The target is a DNA primase/polymerase bifunctional N-terminal domain-containing protein from Streptomyces.

Target sequence: MSRNYREQLDWVPLSGYLLRKAGVQFDAVRLDGRGARLVADCLEGMTDGEPGPVVHRVNGRRSMYFLLPPGSTYRRPWPAVAVRFNGEAGRISYVPVPALEGDTWPLTWRFPPTEPGRFVHPLLLRSAVVALLLNRPGALGDG

Starting minibinder sequence: GIERLLKELAKYIKIIAKKHPEVGQIVKELVEILANAPKSGNKLNGKVIINVIELEIKKIGAPESIVKAVVKLLEQLVEEVKRAN

Predicted structure:
């Protein structure tokens, strides 16, 4: 019990950043641009500042990777704007994960992991994406 | 009790889902999260979650009486879940 608990954060590197295979320690959902920030802020509010680990890529096309329990992105449909990273159908995909301290550019933690085994709540994330990015008359318009 | 509140909420969720199934599903999922808050591994802010639900059902044009009834039931649900735990 306690050994497995302590090993649950072994996927965070000691320095820099590395790529982790999705579907092993976690699944992930990537959102891009302003929509990612809106969703992250909404999750922050719904969880009193502790939504679970979210990686932010701050260069180029800005992206956020919301880290979810492994196996949690299969069960319900996700909007196309939410790019899923899991091990589905044998497809191998990787998620960038920075260290908690030091130079990790171009990655940082929007929300760092705080407890082993605590991830972003899949239903909360899906609900926020649908509510904020899809259920608006002009949301799919050019602009 | 909690079960009574969930049954009452389910009636409103069915009404919402009839015309707006996507919103009905969101509301159903968020209600489930509130009902299971003490068992969740995540810290949850019931007031903010209720506000998200309120905004979603307002966006689809639900009558004010339905909005008020759902919010009141959700506030009671959060309170009852706290008392039971």
């Amino acid at each position: 019990m306690s050994r497995n608990y302590r090993e649950q954060l072994d996927w965070v590197p000691l320095s820099g950043y590395l790529l982790r295979k999705a579907g092993v320690q976690f699944d992930a959902v990537r959102l891009d641009g302003r929509g990612a920030r809106l969703v992250a802020d909404c999750l922050e509010g719904m969880t009193d500042g502790e939504p679970g680990p979210v990686v932010h890529r701050v260069n180029g096309r800005r992206s956020m990777y919301f880290l979810l329990p492994p196996g949690s992105t299969y069960r319900r449909p996700w909007p196309a704007v939410a790019v899923r990273f899991n091990g589905e159908a044998g497809r191998i995909s990787y998620v960038p994960v920075p260290a908690l301290e030091g130079d990790t550019w171009p990655l940082t933690w929007r929300f760092p992991p705080t407890e082993p085994g605590r991830f972003v709540h899949p239903l909360l994330l899906r609900s926020a994406v649908v509510a904020l990015l899809l259920n608006r008359p002009g949301a799919l318009g050019d602009g | 009790g909690i079960e009574r509140l969930l049954k009452e909420l389910a009636k409103y969720i069915k009404i919402i889902a009839k015309k707006h199934p996507e919103v009905g599903q969101i509301v159903k999922e968020l209600v489930e999260i509130l009902a299971n808050a003490p068992k969740s591994g995540n810290k949850l802010n019931g007031k903010v979650i209720i506000n998200v639900i309120e905004l979603e059902i307002k966006k689809i044009g639900a009558p004010e009486s339905i909005v008020k009834a759902v919010v009141k039931l959700l506030e009671q649900l959060v309170e009852e879940v706290k008392r039971a735990n």

All structures and effects on binding described here are computed estimates, plausible but not measured.

The first step makes two replacements in the starting design, the initial reference: L30→I and N45→L. Binder L30, in helix 2, rests against target S127. Binder N45, in a loop, touches target M46 and D48, with a backbone-to-backbone hydrogen bond to M46 and another hydrogen bond to D48. In short, the pair is predicted to bind far worse. No reliable bound arrangement emerges, and neither replacement can be blamed individually.

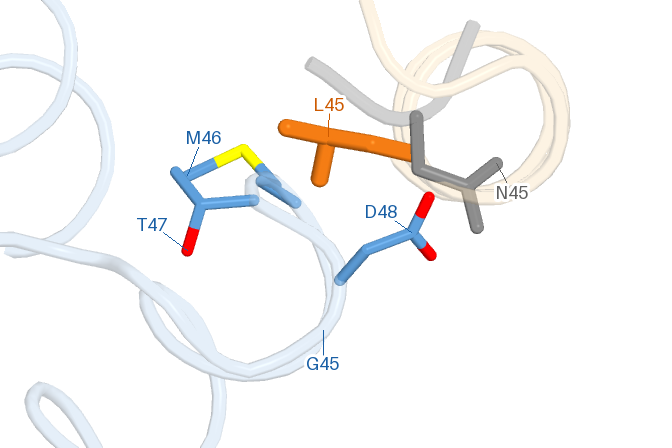
N45→L, overlaid on the reference pose, with the old side chain in gray, the new one in orange and target G45, M46, T47 and D48 in blue. These views use one predicted model apiece and draw its polar contacts as dashes; the text counts only contacts that most of the models share.

The next step, N45→K, changes only the binder asparagine that bonds to target M46 and D48. When binding is assessed computationally, the variant binds much less strongly than the reference. Again the binder cannot be placed reliably. A long, charged side chain may not fit this loop position, even with the acidic target D48 nearby.

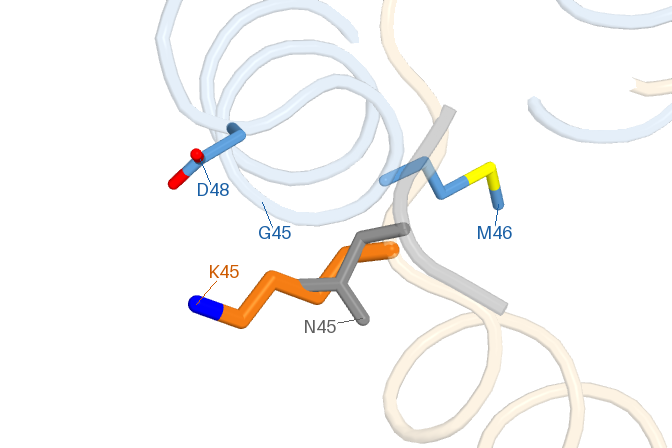
N45→K with target G45, M46 and D48.

Q25→K and E29→F are made together in helix 2. Binder Q25 only grazes target R76, whereas binder E29 lies against target R76 and L123 and forms salt bridges with R76 and R126. Modelling suggests that the pair greatly hinders recognition of the target. There is no dependable pose to inspect. Removing an acid and adding a base beside the target arginines is plausibly unfavorable, although the two effects are not separated.

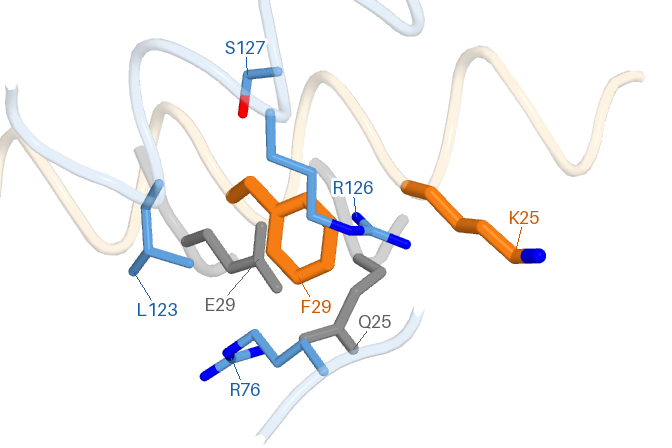
E29→F and Q25→K with target R76, L123, R126 and S127.

G41→W replaces a binder loop glycine whose backbone hydrogen-bonds to target R118. With this replacement, predicted binding appears essentially unaffected. The tryptophan lies against R118 in place of the hydrogen bond, and binder E56 and K59 gain hydrogen bonds to target N135. These gains may roughly offset the loss. The reference keeps G41.

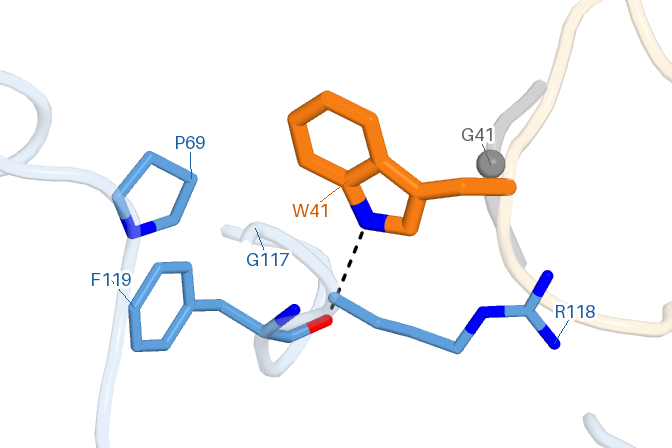
G41→W with target P69, G117, R118 and F119.

N42→Y alters the neighboring loop residue, which hydrogen-bonds to the backbone of target F119. Computed binding strength seems higher than for the reference. The tyrosine preserves that bond and also settles against target H121, while binder I26 gains contact with target S127. The aromatic ring probably adds packing surface without sacrificing the polar anchor. This variant becomes the reference.

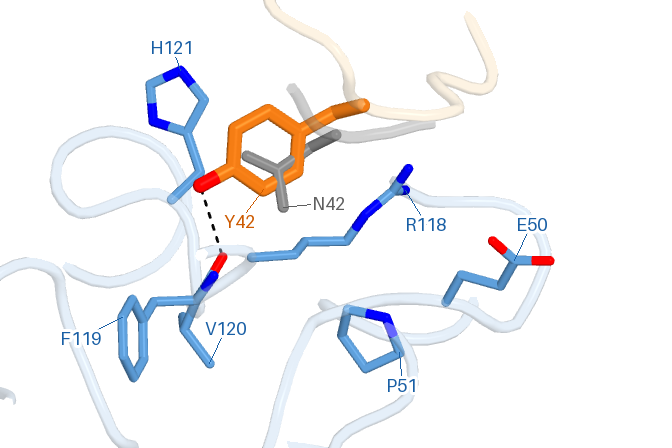
N42→Y with target R118, F119, V120 and H121.

The following step combines K43→Q and I49→L. Binder K43, in the loop, touches target E50 and forms a salt bridge with it; binder I49, in helix 3, contacts target M46. The double replacement sharply reduces predicted affinity. Q43 lies against target D48 without the salt bridge. L49 still meets M46, but binder V52 no longer does. The lost charge pair, the altered packing or both could be responsible.

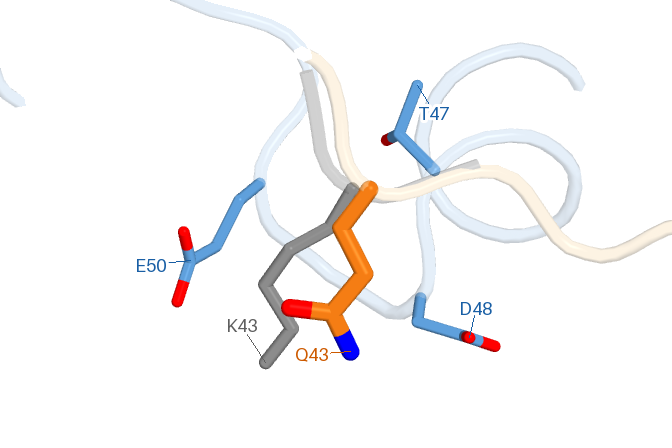
K43→Q with target T47, D48 and E50.

L44→V shortens a binder loop residue that only brushes target M46, T47, D48 and L124. The prediction, in brief, is little or no change in binding. Valine keeps these faint contacts apart from L124, and binder I26 loses contact with target S127. A smaller hydrophobic side chain seems sufficient here, but the replacement is not carried forward.

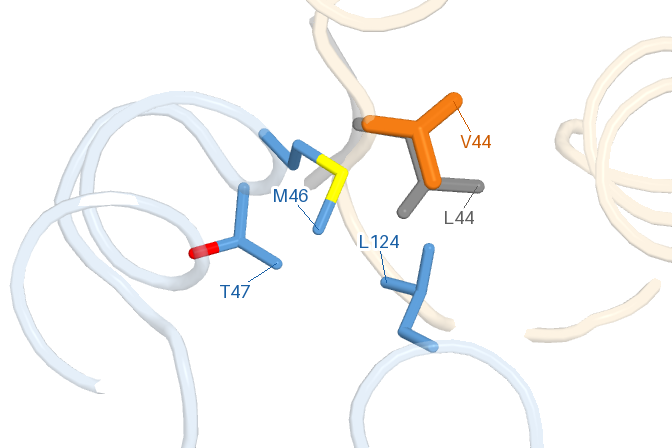
L44→V with target M46, T47 and L124.

N45→V puts a branched, nonpolar residue in place of the binder asparagine bonded to target M46 and D48. The variant is computed to bind less strongly than the reference. The binder adopts a different pose, in which V45 touches M46 but makes neither hydrogen bond. Branching close to the main chain may disfavor the loop shape needed for backbone pairing.

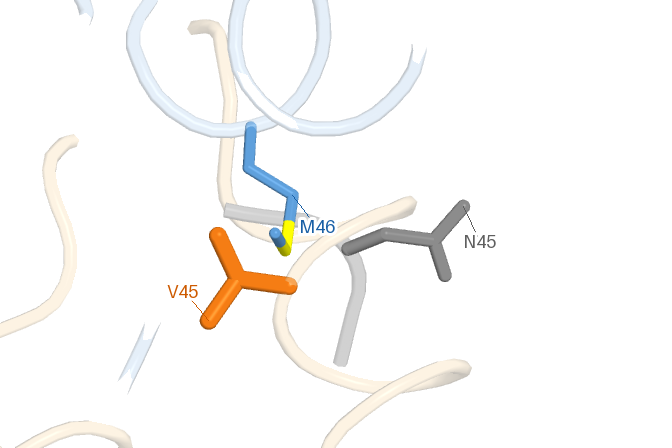
N45→V with target M46, the reference binder overlaid on the new pose.

H20→S, in a loop, and V23→Y, in helix 2, replace binder residues that have no persistent contact with the target. Modelling suggests that together they enhance recognition of the target. S20 remains out of contact, whereas Y23 reaches target V130 and P137, and binder E56 gains a hydrogen bond to target S127. The larger ring may extend the interface over a nonpolar patch, although neither replacement is tested alone. Both enter the reference, joining Y42.

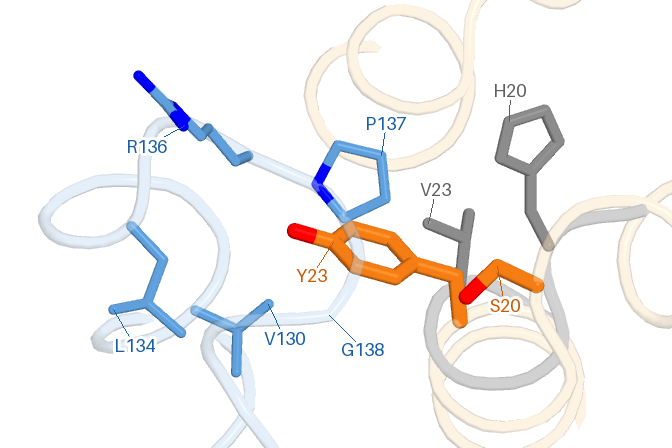
V23→Y and H20→S with target V130, L134, R136 and P137.

V48→P changes a binder residue in helix 3 that sits against target G45 and M46. In its presence, modelled binding appears greatly diminished. Proline touches the same residues, but hydrogen bonds disappear elsewhere: from binder N45 to target D48, from binder E56 to target S127, and from binder K59 to the backbone of target A131. Proline constrains the backbone and lacks an amide hydrogen, so it may disturb how helix 3 and the preceding loop are seated.

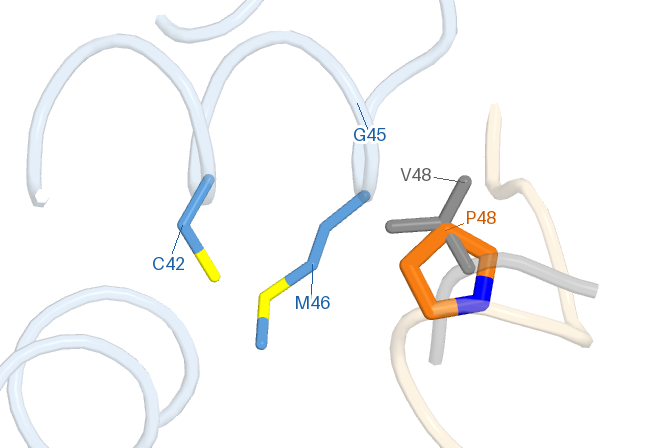
V48→P with target C42, G45 and M46.

Y42→G removes the binder side chain that lies on target H121, at a position that also bonds to the backbone of target F119. Predicted binding strength seems far lower than for the reference. Glycine makes neither interaction and merely grazes target R118. Binder I26 loses target V130, while binder V52 and E56 come against target S127. The loop probably loses an anchor and may also become more flexible.

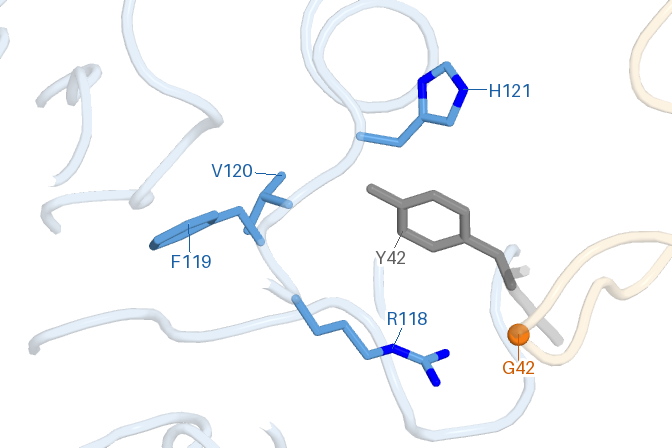
Y42→G with target R118, F119, V120 and H121.

L44→Q introduces a polar amide where the binder leucine lightly touches target M46, D48 and L124. The replacement strongly reduces expected affinity. Q44 has no lasting target contact, and the pose shifts: binder Y23 and I26 move from target V130 to P77, binder L30 meets target L123, and binder E29 loses its salt bridge to target R126. Since valine is tolerated, hydrophobicity here may support the loop's own shape; the faint direct contacts do not explain the loss.

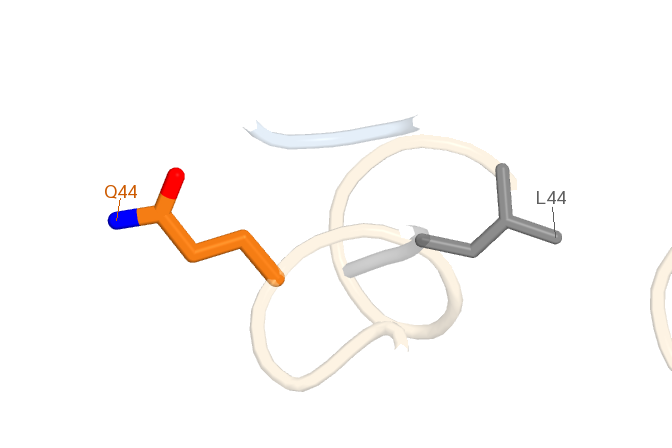
L44→Q, with the reference binder overlaid on the new pose and no target residue near enough to draw.

N45→S places a smaller polar residue at the binder position bonded to target M46 and D48. In short, predicted binding is about unchanged. Serine retains the packing and backbone hydrogen bond with M46 but not the D48 contacts. Binder V52 gains contact with target S127, binder E56 loses its bond to S127, and binder K59 bonds to the backbone of target V130. Pairing with M46 therefore seems more important than the bond to D48. The reference keeps N45.

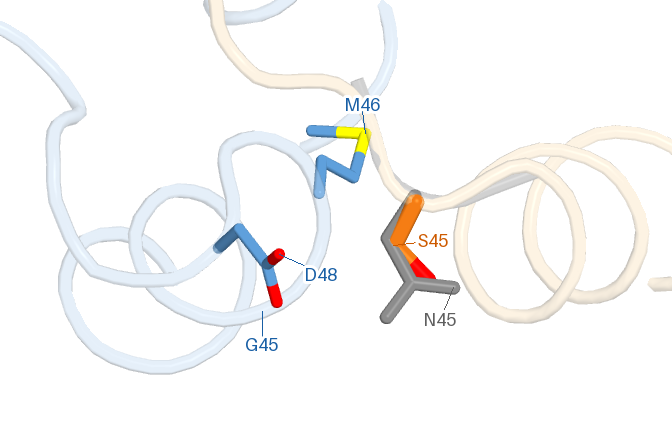
N45→S with target G45, M46 and D48.

N45→Y exchanges the same asparagine, with its bonds to target M46 and D48, for an aromatic residue. The variant is predicted to bind much less strongly than the reference. Y45 lies against target M46 and L124 without either hydrogen bond. The pose shifts, bringing binder E22, Y23 and I26 onto target P77; the latter two leave target V130, and binder E29 loses its bridge to target R126. The ring is probably too bulky to permit backbone pairing.

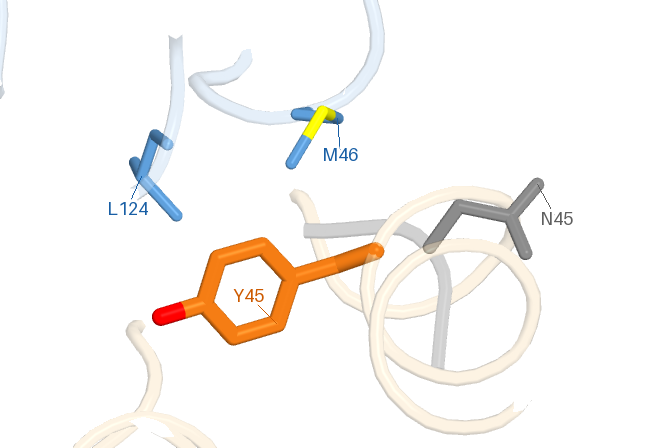
N45→Y with target M46 and L124, the reference binder overlaid on the new pose.

A37→S adds a hydroxyl to a binder residue in helix 2 that makes no consistent target contact. Modelling suggests that it has little effect on recognition of the target. Serine likewise stays clear of the target, which probably explains the tolerance. The reference retains A37.

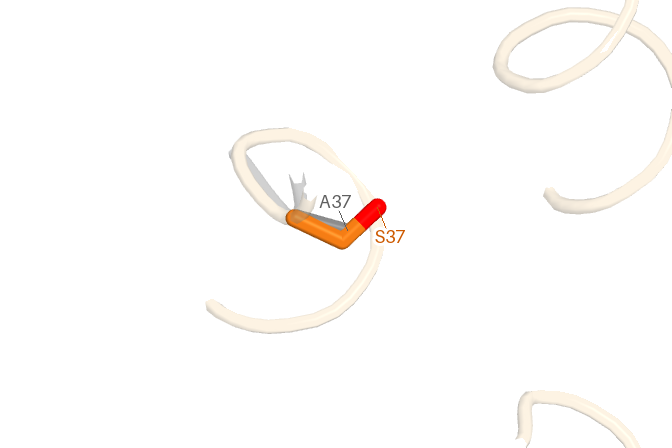
A37→S, with no target residue near enough to draw.

G41→Y returns to the binder glycine whose backbone bonds to target R118. With this replacement, computed binding appears severely diminished. Tyrosine finds no stable contact and the pose shifts. Binder Y23 and I26 leave target V130, binder E56 takes over from E29 in bridging to target R126, and binder L30 and V52 meet target L123 and S127, respectively. Bulk alone is an insufficient explanation, given the tolerance of tryptophan in an earlier reference. Tyrosine may fail to make up for the lost bond, or the changed background may matter.

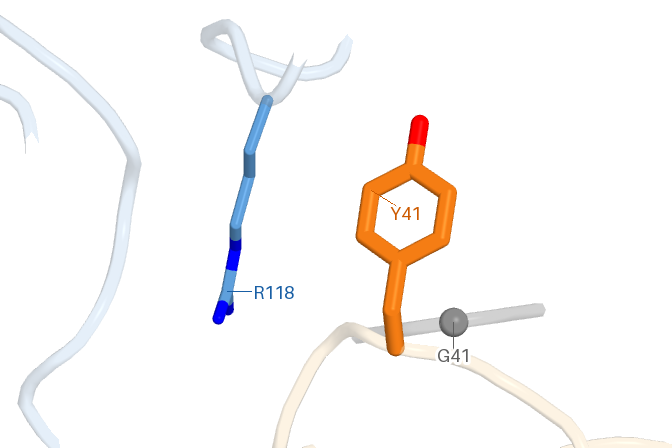
G41→Y with target R118.

K43→E reverses the charge of the binder lysine that touches and forms a salt bridge with target E50. Modelled binding strength seems much lower than for the reference. E43 only skims target M46, T47, D48 and R118, and binder N45 loses its packing against D48. New contacts form between binder I26 and target R126, binder V52 and target S127, and binder Y42 and the target H121 backbone. The lost salt bridge and repulsion from target D48 and E50 probably outweigh them.

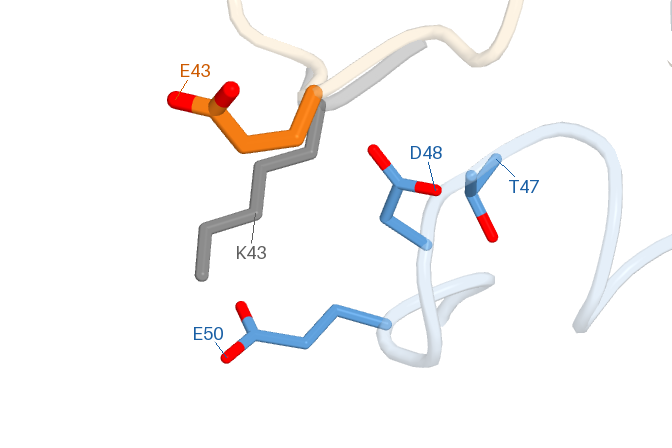
K43→E with target T47, D48 and E50.

E56→L replaces a binder glutamate in helix 3 that hydrogen-bonds to target S127 and rests on target A131. The replacement enhances predicted affinity. Leucine gives up the hydrogen bond but covers both target V130 and A131, and the salt bridge with target R126 passes from binder E29 to E22. A nonpolar side chain probably suits this hydrophobic patch better than a carboxylate, which is costly to remove from water. The replacement is carried forward.

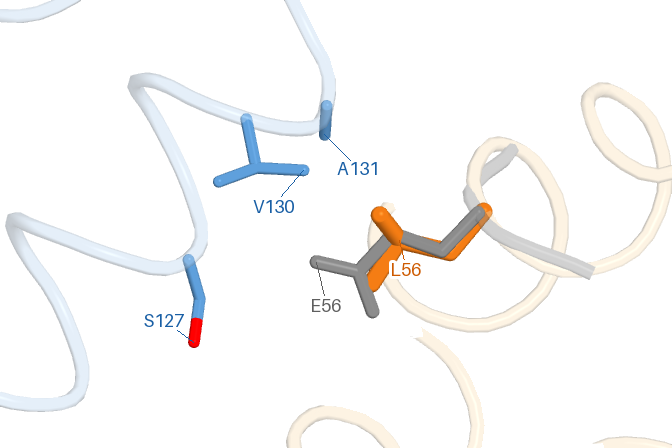
E56→L with target S127, V130 and A131.

The best design of the series carries H20→S, V23→Y, N42→Y and E56→L. It is predicted to bind far better than the starting design, and its interface is modelled with confidence.

Final sequence: GIERLLKELAKYIKIIAKKSPEYGQIVKELVEILANAPKSGYKLNGKVIINVIELLIKKIGAPESIVKAVVKLLEQLVEEVKRAN

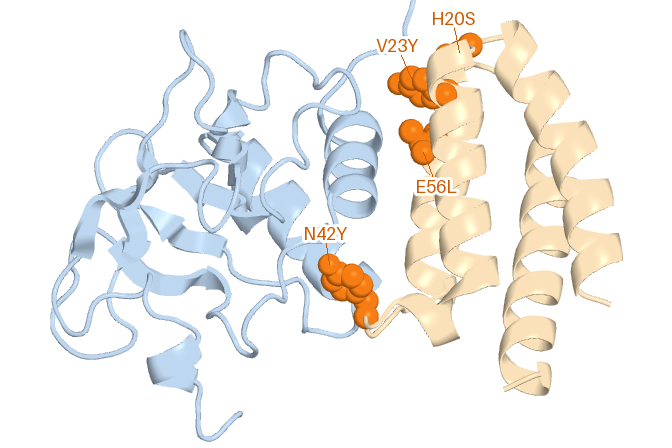
The final complex, with the target in pale blue, the binder in pale orange and the side chains that differ from the start as orange spheres.

The predictions favor a binder that covers the target helix from L123 to A131 with nonpolar side chains. Binder Y23, I26, L30 and I33 do so from helix 2, and L56 from helix 3, while binder V48, I49 and V52 gather around target M46. Polar contacts flank this surface: the acidic binder E22 and E29 pair with target R126 and R76, respectively, and binder K59 bonds to the target backbone at V130, A131 and L134.

In the binder loop, the predictions favor tyrosine at 42 to engage target F119 and H121, a positive charge at 43 facing target E50, a hydrophobic residue such as leucine or valine at 44, and a small polar residue, asparagine or serine, at 45 to preserve backbone pairing with target M46. Glycine is the safest choice at 41. They argue against tyrosine at 41, glycine at 42, an acid at 43, glutamine at 44, bulky or nonpolar residues at 45 and proline at 48. On the evidence of a paired replacement only, the acid at 29 is also best kept.